# Reading a predicted antibody interface on a GntR-type DNA-binding domain

What does the target look like, and what is set against it? The target is an HTH gntR-type domain-containing protein from Dactylosporangium; GntR-type domains are found in bacterial transcription regulators that bind DNA. The binder is an antibody Fv, with its heavy chain written HC and its light chain LC. Each chain is numbered sequentially from its own first residue.

Target sequence: MPADNNGDDRPEWERVAAGLRARIKAGQPGDRLPSIAELGAEYGVGATTVKMAISHLRATGEVRTRRGMGTFIPSGPADAAGD

Starting binder sequence: VH: DVQLQESGPSLVKPSQTLSLTCSVTGDSVSNHAWSWIRKFPGNRLEYMGYVDEEDDSYYNPSLKSRISITRDTSKNQYYLDLNSVTTEDTATYYCANIRYGYWGQGTLVTVSA VL: DIVLTQSPATLSVTPGNSVSLSCRASQSVDDELHWYQQKSHESPRLLIKAATERMSGIPSRFSGSGSGTDFTLSINSVETEDFGMYFCQQTYLPNITFGGGTKLEIK

The predicted pose of the binder on its target:
């Protein structure tokens, strides 16, 4: 989703992504992120906005979604390589 | 080891669709986001987009009306389709995983009459 | 879009000397700035992740510094195998962008 004119604030999804990055840096490998619904409530945004933020963090590899189990902080390159 | 290998035509005519395949070994396509990136003559790199483990896609806005990135988890492959190509689409195309920083060898695609 | 401006475009160096390559972002990317090396006929190779994190297997003569908008890749005592293209990449926004590159060549 393209952002609106960024005249004064970052788009909501960008703010959520930044907040999640801070949380990830403070967390540990294997930690599970709160659900889409919980994050939406926490940040005061809709589910689509949270999904956009999480999708970007999957693209960069900062999180990994495991079907049926949630979204997690990966263990870096060794975990990424399947060791 | 994770390895990525591009395959597809090396020559495409203008107005046709450029279709490329990335074959992934050493990991499952279903586990991560996978990207396409191209390098133009003169070494300029352009990120094209990704498809992720939830089958969500992102496309570079400059390509959005022409590009599709999809995957087939049963074949452990993902794909690039770029419609209505012109000579400006001549480039080396790479499949890549941003998480690992690993890129395929790249495949040169020339768009020429 | 976040524009990454690399300088210089070409850097000629005698092996054994040290160099610094610059990448400047048009807006803050925090630490989401990464450095790649690409030699002729090879795939890009990730050297430095998140501005400062040297990847496994990358020689210690490579180091990265900076945050926000101003980033530097340093190569201490350049070796002959270091010649090639270097580019920066930002992943702060989904429309990932790359710098124009710096060609490191023998003087």
């Amino acid at each position: 989703m393209p952002a609106d004119n960024n005249g004064d604030d970052r788009p909501e999804w960008e703010r959520v992504a930044a907040g999640l990055r801070a949380r990830i840096k403070a967390g540990q490998p294997g930690d599970r992120l709160p659900s889409i619904a919980e994050l939406g409530a926490e940040y005061g945004v809709g589910a689509t906005t949270v999904k956009m933020a999480i999708s970007h963090l999957r693209a960069t590899g900062e999180v990994r979604t495991r079907r049926g189990m949630g979204t997690f902080i990966p263990s870096g390159p060794a975990d990424a390589a399947g060791d | 080891d994770v390895q990525l290998q591009e395959s597809g035509p090396s020559l495409v005519k203008p107005s046709q669709t450029l279709s490329l395949t990335c074959s992934v070994t050493g990991d499952s396509v279903s586990n991560h986001a996978w990207s396409w990136i191209r390098k133009f003559p003169g070494n300029r790199l352009e990120y094209m987009g990704y498809v992720d483990e939830e089958d969500d896609s992102y496309y570079n806005p400059s390509l959005k009306s022409r590009i599709s990135i999809t995957r087939d988890t049963s074949k452990n492959q993902y794909y690039l389709d770029l419609n209505s190509v012109t000579t400006e689409d001549t480039a080396t195309y790479y499949c890549a995983n941003i998480r690992y920083g690993y890129w395929g060898q790249g495949t040169l695609v020339t768009v020429s009459a | 879009d976040i524009v990454l401006t690399q300088s210089p475009a070409t850097l000629s160096v005698t092996p054994g000397n040290s160099v610094s390559l610059s990448c400047r972002a048009s807006q803050s990317v925090d630490d989401e700035l990464h450095w790649y090396q690409q030699k002729s006929h090879e795939s890009p190779r990730l050297l430095i992740k998140a501005a400062t994190e040297r990847m496994s297997g990358i020689p210690s003569r490579f180091s990265g510094s900076g945050s926000g908008t101003d980033f530097t890749l340093s190569i201490n005592s350049v070796e002959t195998e270091d010649f090639g293209m270097y580019f920066c990449q930002q992943t702060y926004l989904p429309n990932i962008t790359f710098g124009g590159g710096t060609k490191l060549e023998i003087k």

Every structure and every binding outcome described here is computed, not measured, and whether any of these designs really binds is unknown.

Where does the binder sit? It covers a helical face of the target with Trp13, Glu14 and Arg21 on one side and Met52, Ser55, His56, Arg58 and Ala59 on another, plus a nearby loop containing Gly61 and Glu62. In the starting model, HC CDR-H2 lies over Ser55, Ala59 and Arg58, CDR-H3 reaches Gly61 and Ala80, and the LC loops cover Trp13, Glu14, Arg21 and His56. Each candidate below is compared with the parent sequence, meaning the best design so far.

## HC H32G / LC L93S

What happens when HC His32 in CDR-H1 becomes glycine and LC Leu93 in CDR-L3 becomes serine? The candidate is inferior by the score, so the parent sequence stays. LC Leu93 packs against target Trp13 and Glu14; Ser93 instead hydrogen-bonds to Glu14. HC His32 only grazes Ala80, and Gly32 has no lasting contact. HC Asp52 also loses its packing on Arg58. A likely reason is that small, polar serine cannot replace leucine's greasy surface beside tryptophan.

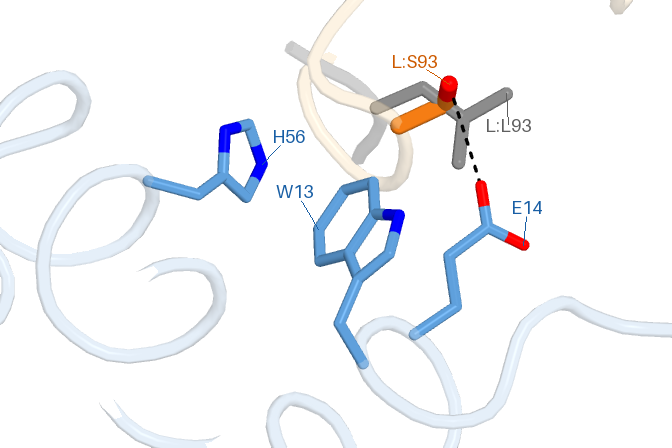
Close-up of LC L93S with target Trp13, Glu14 and His56; the old side chain is gray, the new one orange and the target's residues blue. Dashes in these pictures mark polar contacts in a single prediction; the description keeps to bonds found in a majority of the models.

## HC D56S / LC L93N

What if HC Asp56 in CDR-H2 becomes serine while LC Leu93 becomes asparagine? Predicted affinity falls sharply, and the parent sequence is kept. In the parent, HC Asp56 forms a salt bridge with target Arg58 and LC Leu93 packs on Trp13 and Glu14. The candidate's own placement is too uncertain to read new contacts from. Asparagine is polar where leucine is greasy, which plausibly hurts beside Trp13, but the share owed to each mutation is unknown.

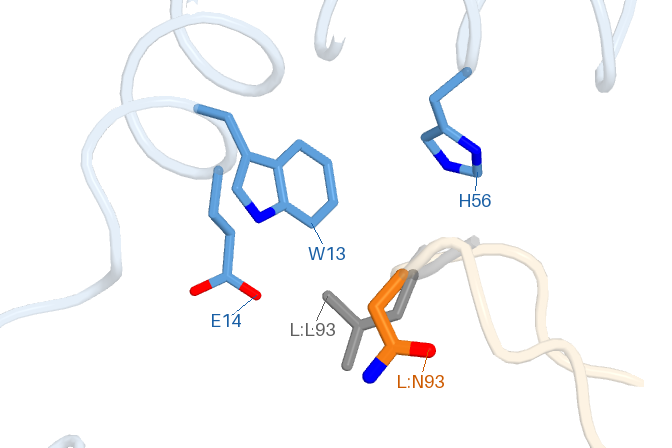
Close-up of LC L93N, laid onto the earlier design's pose, with target Trp13, Glu14 and His56.

## HC H32G / HC R99D / LC L93P

Can the binder take glycine at HC 32, aspartate at HC 99 in CDR-H3 and proline at LC 93 together? This combination is strongly disfavored by the calculation and is not carried forward. HC Arg99 starts out packed on target Gly61, Pro74 and Ala80, with its side chain hydrogen-bonded to the backbone of Gly61. No dependable arrangement emerges for the candidate. Aspartate is shorter and reverses the charge, so it probably cannot fill arginine's role, though three mutations share the loss.

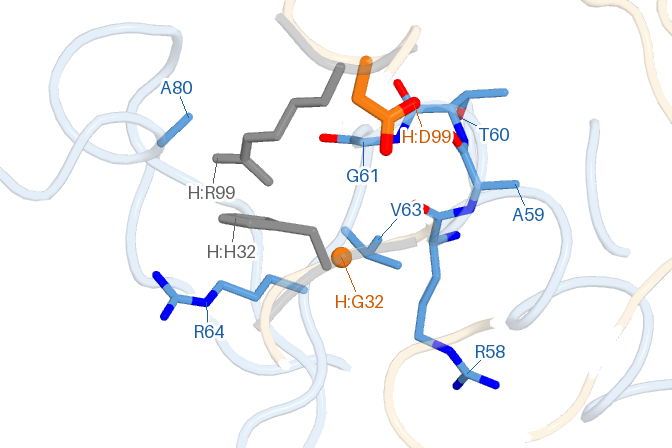
Close-up of HC R99D and HC H32G, laid onto the earlier design's pose, with target Arg58, Ala59, Thr60, Gly61, Val63, Arg64 and Ala80.

## HC R99N / LC T91D

How does the design respond to asparagine at HC 99 and aspartate at LC 91 in CDR-L3? It is a far poorer predicted binder, and the parent sequence remains in place. The binder adopts a different pose. HC Asn99 finds no stable partner on the target, where Arg99 had packed on Gly61, Pro74 and Ala80. LC Thr91 had used its backbone to hydrogen-bond to Arg21 and His56; Asp91 merely brushes Arg58. Asparagine's shorter, uncharged side chain may be too small for arginine's place, but the change of pose blurs the cause.

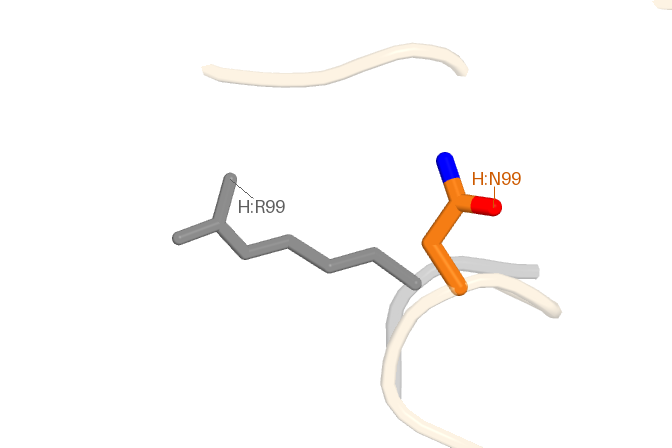
Close-up of HC R99N, with the old binder laid onto the new pose and no target residue close enough to be drawn.

## HC Y50S / HC I98K / LC L93I

What follows from serine at HC 50 in CDR-H2, lysine at HC 98 in CDR-H3 and isoleucine at LC 93? The candidate is expected to hurt binding badly, so it is set aside. HC Tyr50 hydrogen-bonds through its side chain to Ser55, including its backbone, and packs on Ala59; Ser50 just touches Ala59. HC Ile98 had light contact with Ala59 and Thr60, while Lys98 holds nothing steadily. LC Ile93 keeps only a glancing contact with Glu14. The pose shifts, HC Asp52 loses its hydrogen bond to Ser55, and HC Arg99 gains packing on Glu62. Serine is probably too small to replace tyrosine's broad ring.

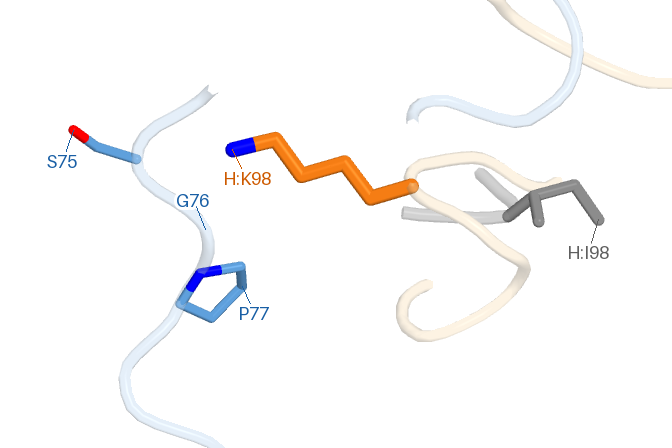
Close-up of HC I98K, with the old binder laid onto the new pose and target Ser75, Gly76 and Pro77 drawn.

## HC Y50S / LC L93I

And if HC 98 stays isoleucine, leaving only serine at HC 50 and isoleucine at LC 93? The candidate is still inferior by the score, but less severely, and the parent sequence stands. HC Ser50 again only touches Ala59, and HC Asp52 again loses its hydrogen bond to Ser55. LC Ile93 now packs on Trp13, though not on Glu14, and HC Tyr100 gains packing on Gly76 as the pose shifts. Since the previous candidate differs only by HC I98K, the comparison suggests that this lysine adds its own harm, plausibly because a charge suits the patch near Ala59 poorly.

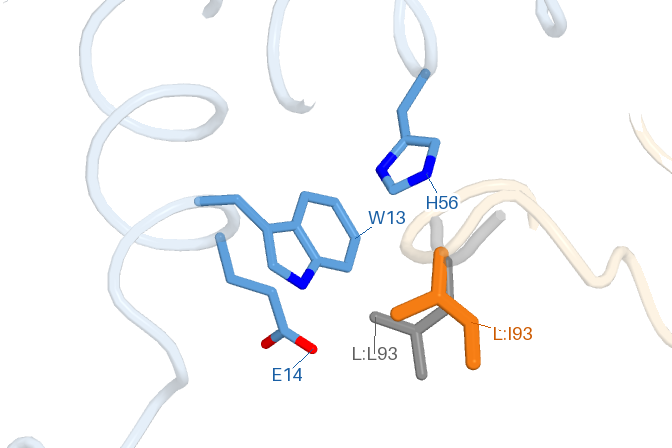
Close-up of LC L93I with target Trp13, Glu14 and His56.

## HC A33R / HC D52E

Would arginine at HC 33 in CDR-H1 and glutamate at HC 52 in CDR-H2 suit the site? Predicted affinity drops steeply, and neither mutation is kept. HC Ala33 packs closely on target Ala59, while HC Asp52 hydrogen-bonds to Ser55 and forms a salt bridge with Arg58. The candidate's contacts cannot be trusted. Arginine is much bulkier than alanine and may crowd the space facing Ala59; glutamate keeps the charge but is longer, and its separate effect is not isolated.

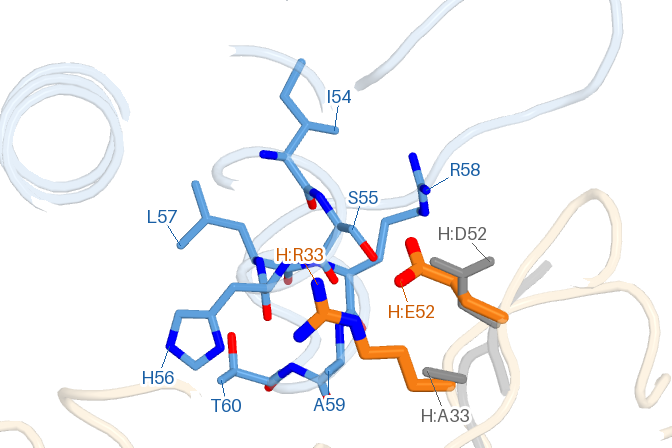
Close-up of HC A33R and HC D52E, laid onto the earlier design's pose, with target Ile54, Ser55, His56, Leu57, Arg58, Ala59 and Thr60.

## HC N31G / HC A33K

Does lysine at HC 33 fare differently when HC Asn31, also in CDR-H1, becomes glycine? The calculation strongly disfavors this pair too, and the parent sequence is unchanged. HC Asn31 has only slight contact with target Arg64, whereas HC Ala33 packs on Ala59. The new interface is not reliably placed. Lysine, like arginine, is long and charged where alanine is small and neutral, so crowding is again a reasonable inference.

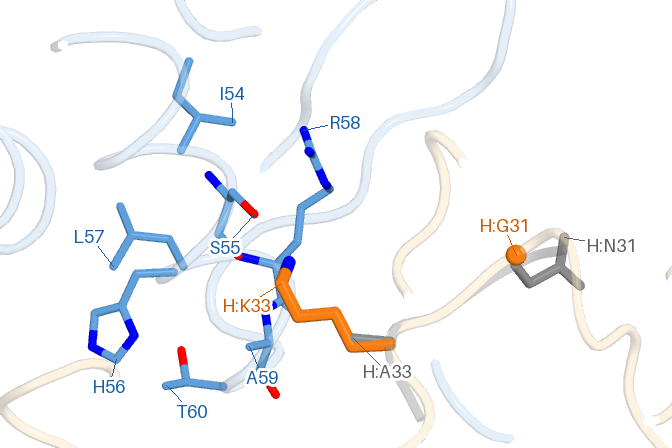
Close-up of HC A33K and HC N31G, laid onto the earlier design's pose, with target Ile54, Ser55, His56, Leu57, Arg58, Ala59 and Thr60.

## HC Y50G / HC E53G / LC Y92D

What if glycine replaces both HC Tyr50 and HC Glu53 in CDR-H2, and aspartate replaces LC Tyr92 in CDR-L3? The result is a poorer predicted binder, and it is not adopted. Neither glycine makes a lasting contact, so the Tyr50 links to Ser55 and Ala59 go, as do the Glu53 links to Arg58 and Thr65. LC Asp92 gains a salt bridge with Arg21. The pose shifts: HC Glu54 now pairs with Arg67, but HC Ala33 leaves Ala59 and HC Asp52 loses contacts with Ser55 and Arg58. The new charge pairs probably do not repay the lost side-chain surface.

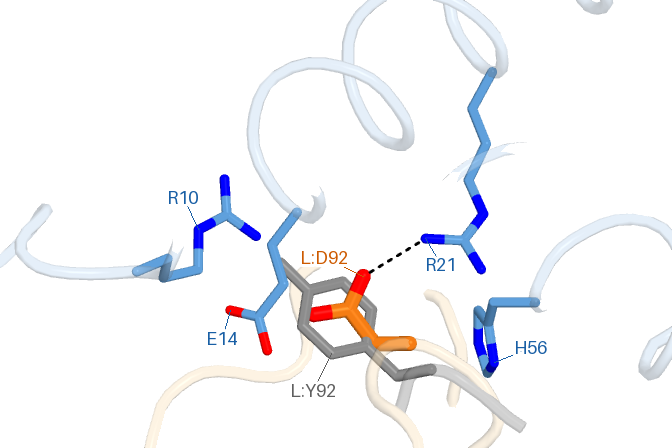
Close-up of LC Y92D with target Arg10, Glu14, Arg21 and His56.

## HC D52E / LC L93D

Can glutamate at HC 52 work alongside aspartate at LC 93? The candidate is far inferior by the score, leaving the parent sequence as before. HC Asp52 had engaged Ser55 and Arg58, and LC Leu93 had packed on Trp13 and Glu14. No trustworthy new pose is available. At LC 93, a negative charge near target Glu14 is likely unfavorable, but HC D52E may contribute as well.

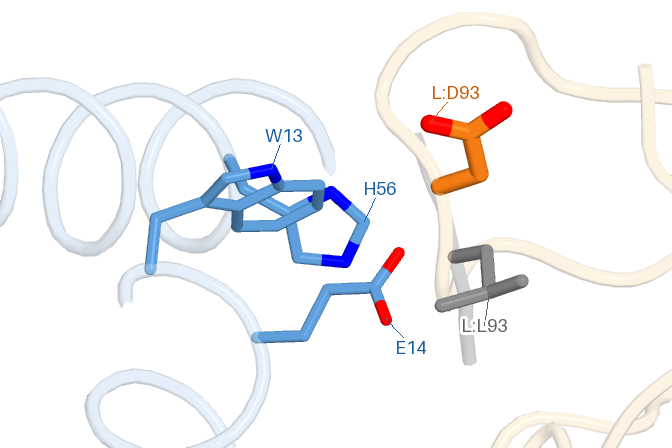
Close-up of LC L93D with target Trp13, Glu14 and His56.

## LC E32Q / LC P94Q

How does glutamine perform at both LC 32 in CDR-L1 and LC 94 in CDR-L3? Predicted affinity rises, and this candidate becomes the new parent sequence. LC Glu32 had a salt bridge with Arg21 but also sat near the like-charged Glu62. Gln32 still packs on Arg21 without the salt bridge, and LC Gln94 keeps proline's packing on Trp13 and His56. HC Asn31 gains a backbone hydrogen bond to Arg64. Relief from the negative charge near Glu62 may help, though the two mutations are not separated.

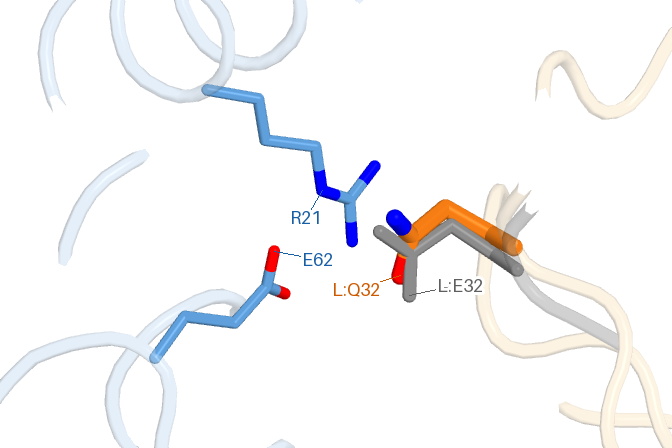
Close-up of LC E32Q with target Arg21 and Glu62.

## HC H32Q / HC E53L / LC T91Y

What does the new parent sequence make of glutamine at HC 32, leucine at HC 53 and tyrosine at LC 91? The mutations are expected to hurt strongly together, and none is carried forward. HC Glu53 packs on Arg58 and Thr65 and hydrogen-bonds to the backbone of Thr65; LC Thr91 packs on Thr60 and makes backbone hydrogen bonds to Arg21 and His56. HC His32 has only minor contacts. The replacements cannot be placed with confidence. Leucine removes a negative charge from an arginine-rich area, a plausible but unisolated cost.

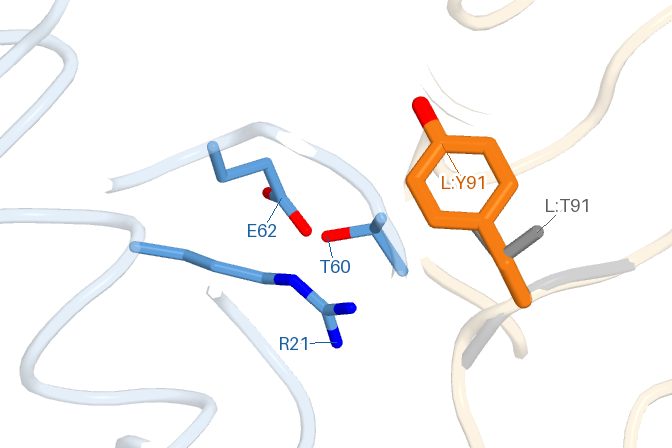
Close-up of LC T91Y, laid onto the earlier design's pose, with target Arg21, Thr60 and Glu62.

## HC D52S / LC E53Q / LC Y92F

What if HC Asp52 becomes serine, LC Glu53 in CDR-L2 becomes glutamine and LC Tyr92 becomes phenylalanine? This is a much poorer predicted binder, so the parent sequence holds. HC Asp52 pairs with Arg58, LC Tyr92 hydrogen-bonds to Arg10 and, through its backbone, to Arg21, and LC Glu53 has no firm target contact. The model gives no clear replacement contacts. Serine lacks the charge that pairs with Arg58, which probably matters, but phenylalanine's missing hydroxyl could also count.

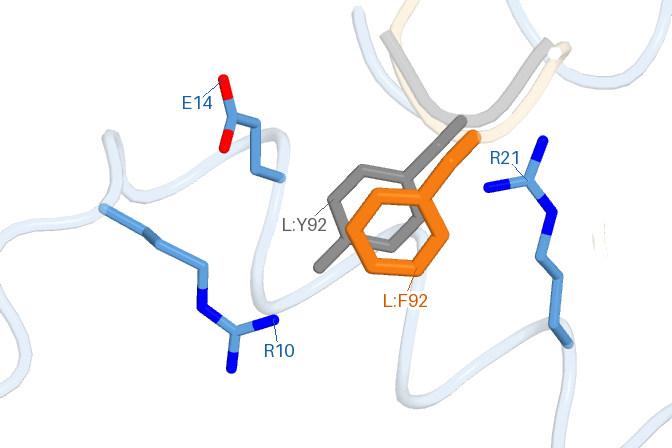
Close-up of LC Y92F, laid onto the earlier design's pose, with target Arg10, Glu14 and Arg21.

## HC Y50L / HC D56I

Can CDR-H2 accept leucine at HC 50 and isoleucine at HC 56? The pair is favored by the calculation and becomes the parent sequence. HC Leu50 only touches Ser55 and Ala59, giving up tyrosine's hydrogen bonds, and HC Ile56 trades the Arg58 salt bridge for packing on Lys51. The pose shifts: HC Glu53 now pairs with Arg58, HC Tyr58 packs on Met52, and HC Arg99 gains a backbone-to-backbone hydrogen bond with Ala59. Glu53 may make up for the charge lost at position 56; which mutation drives the gain is unresolved.

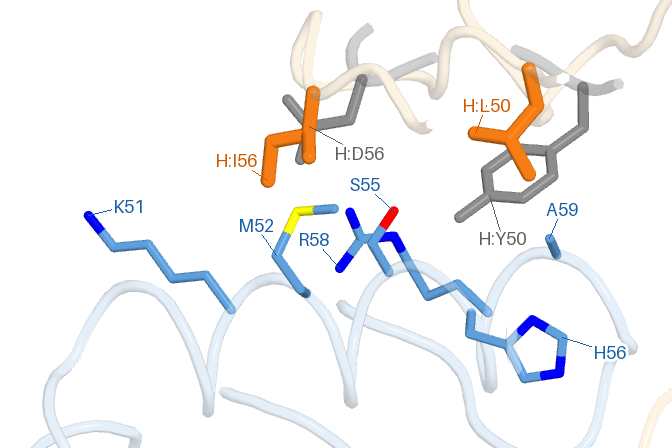
Close-up of HC Y50L and HC D56I with target Lys51, Met52, Ser55, His56, Arg58 and Ala59.

## HC S57V / HC Y58W

Do valine at HC 57 and tryptophan at HC 58, still in CDR-H2, change the picture? Predicted affinity is essentially unchanged, and the parent sequence is retained. HC Val57 touches Met52 as lightly as serine did, and HC Trp58 packs on Met52 as tyrosine did. HC Glu54 gains a salt bridge with Arg58, yet the score does not move. One aromatic ring probably serves about as well as the other against methionine.

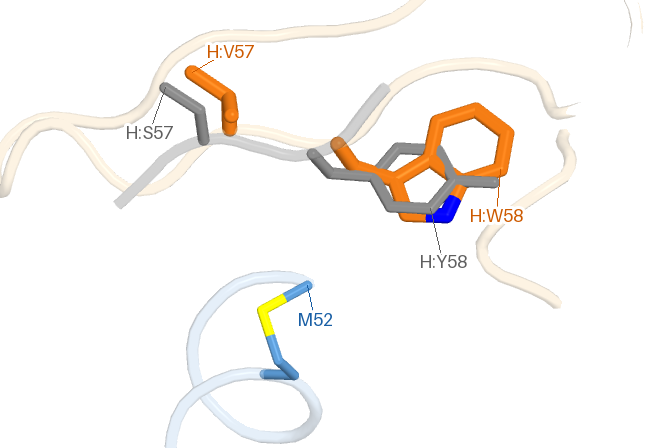
Close-up of HC Y58W and HC S57V with target Met52.

## HC H32Q / HC L50Y / LC Q32K

What comes of glutamine at HC 32, tyrosine back at HC 50 and lysine at LC 32? The candidate is superior by the score and takes over as the parent sequence. HC Tyr50 packs on Ser55 and Ala59, and its side chain hydrogen-bonds to Ser55 and to the backbones of Ser55 and His56. LC Lys32 forms a salt bridge with Glu62 while packing on Arg21, despite the like charge there. HC Gln32 barely reaches Ala81. HC Glu53 loses its salt bridge with Arg58, but HC Glu54 gains one with Arg67. Tyrosine's polar ring and lysine's opposite charge to Glu62 both plausibly help; their shares are unknown.

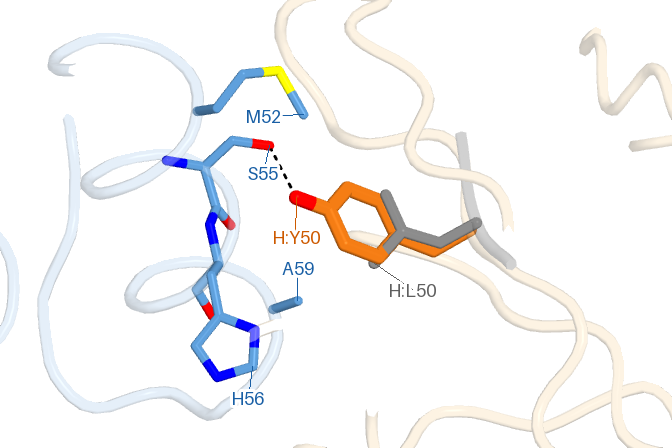
Close-up of HC L50Y with target Met52, Ser55, His56 and Ala59.

## HC Y50K / LC L93P / LC I96F

Will the design accept lysine at HC 50, proline at LC 93 and phenylalanine at LC 96 in CDR-L3? Together they are predicted to weaken binding greatly, and the parent sequence is kept. HC Tyr50 had joined Ser55, His56 and Ala59, LC Leu93 had packed on Glu14, and LC Ile96 on His56. The candidate yields no firm interface to compare. Lysine lacks tyrosine's aromatic ring, a likely loss, though the other two mutations may also do damage.

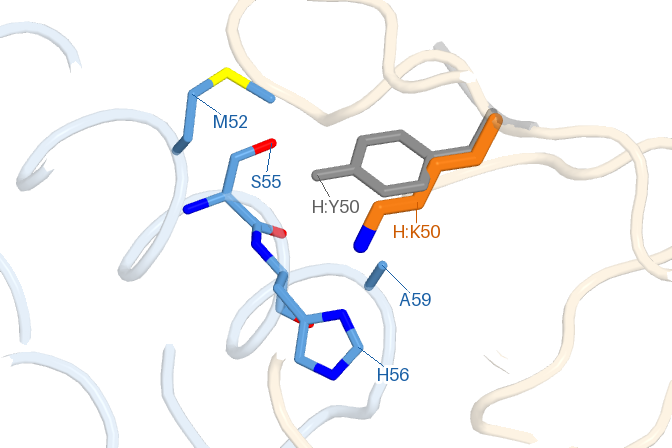
Close-up of HC Y50K, laid onto the earlier design's pose, with target Met52, Ser55, His56 and Ala59.

## The best design

Which sequence leads at the end? It is the parent sequence carrying HC H32Q, HC D56I, LC E32K and LC P94Q relative to the start, with tyrosine at HC 50. It is a far better predicted binder than the starting design, and its modelled interface is confident.

Final binder sequence: VH: DVQLQESGPSLVKPSQTLSLTCSVTGDSVSNQAWSWIRKFPGNRLEYMGYVDEEDISYYNPSLKSRISITRDTSKNQYYLDLNSVTTEDTATYYCANIRYGYWGQGTLVTVSA VL: DIVLTQSPATLSVTPGNSVSLSCRASQSVDDKLHWYQQKSHESPRLLIKAATERMSGIPSRFSGSGSGTDFTLSINSVETEDFGMYFCQQTYLQNITFGGGTKLEIK

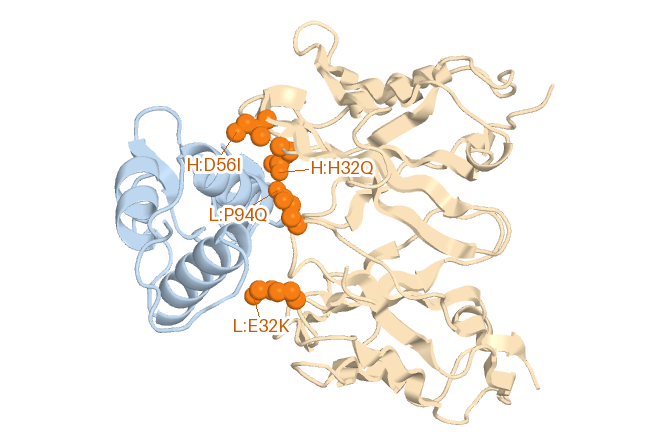
The whole final complex, with the target pale blue, the binder pale orange and the side chains that differ from the start shown as orange spheres.

## What this target wants from a binder

Which positions carry the interface? The predictions favor a small residue at HC 33 against Ala59, since both long, charged replacements appear in losing candidates. They favor tyrosine at HC 50, where serine, glycine and lysine all accompany losses; leucine is tolerated in one improved pair, so tyrosine is not strictly required. Aspartate at HC 52 looks valuable near Ser55 and Arg58, as glutamate and serine both come with large losses. Acids at HC 53 and 54 suit the surrounding arginines, whereas HC 56 can be greasy.

What should the other loops offer? Arginine at HC 99 looks hard to replace near Gly61 and Ala80, and HC 98 is best left uncharged. An aromatic at HC 58 suits Met52. On the light chain, leucine at LC 93 outlasts every alternative tried beside Trp13 and Glu14, while threonine at LC 91 and tyrosine at LC 92 are safer kept. At LC 32, the predictions favor moving from negative to neutral to positive near Glu62, and glutamine at LC 94 is compatible with that gain.

What is best avoided? Bulk against Ala59, polar or acidic side chains beside Trp13, and loss of the acids facing Arg58 unless a neighbor can take over. Most of these mutations were scored in combination, so each lesson is a lead to test singly, not a settled rule.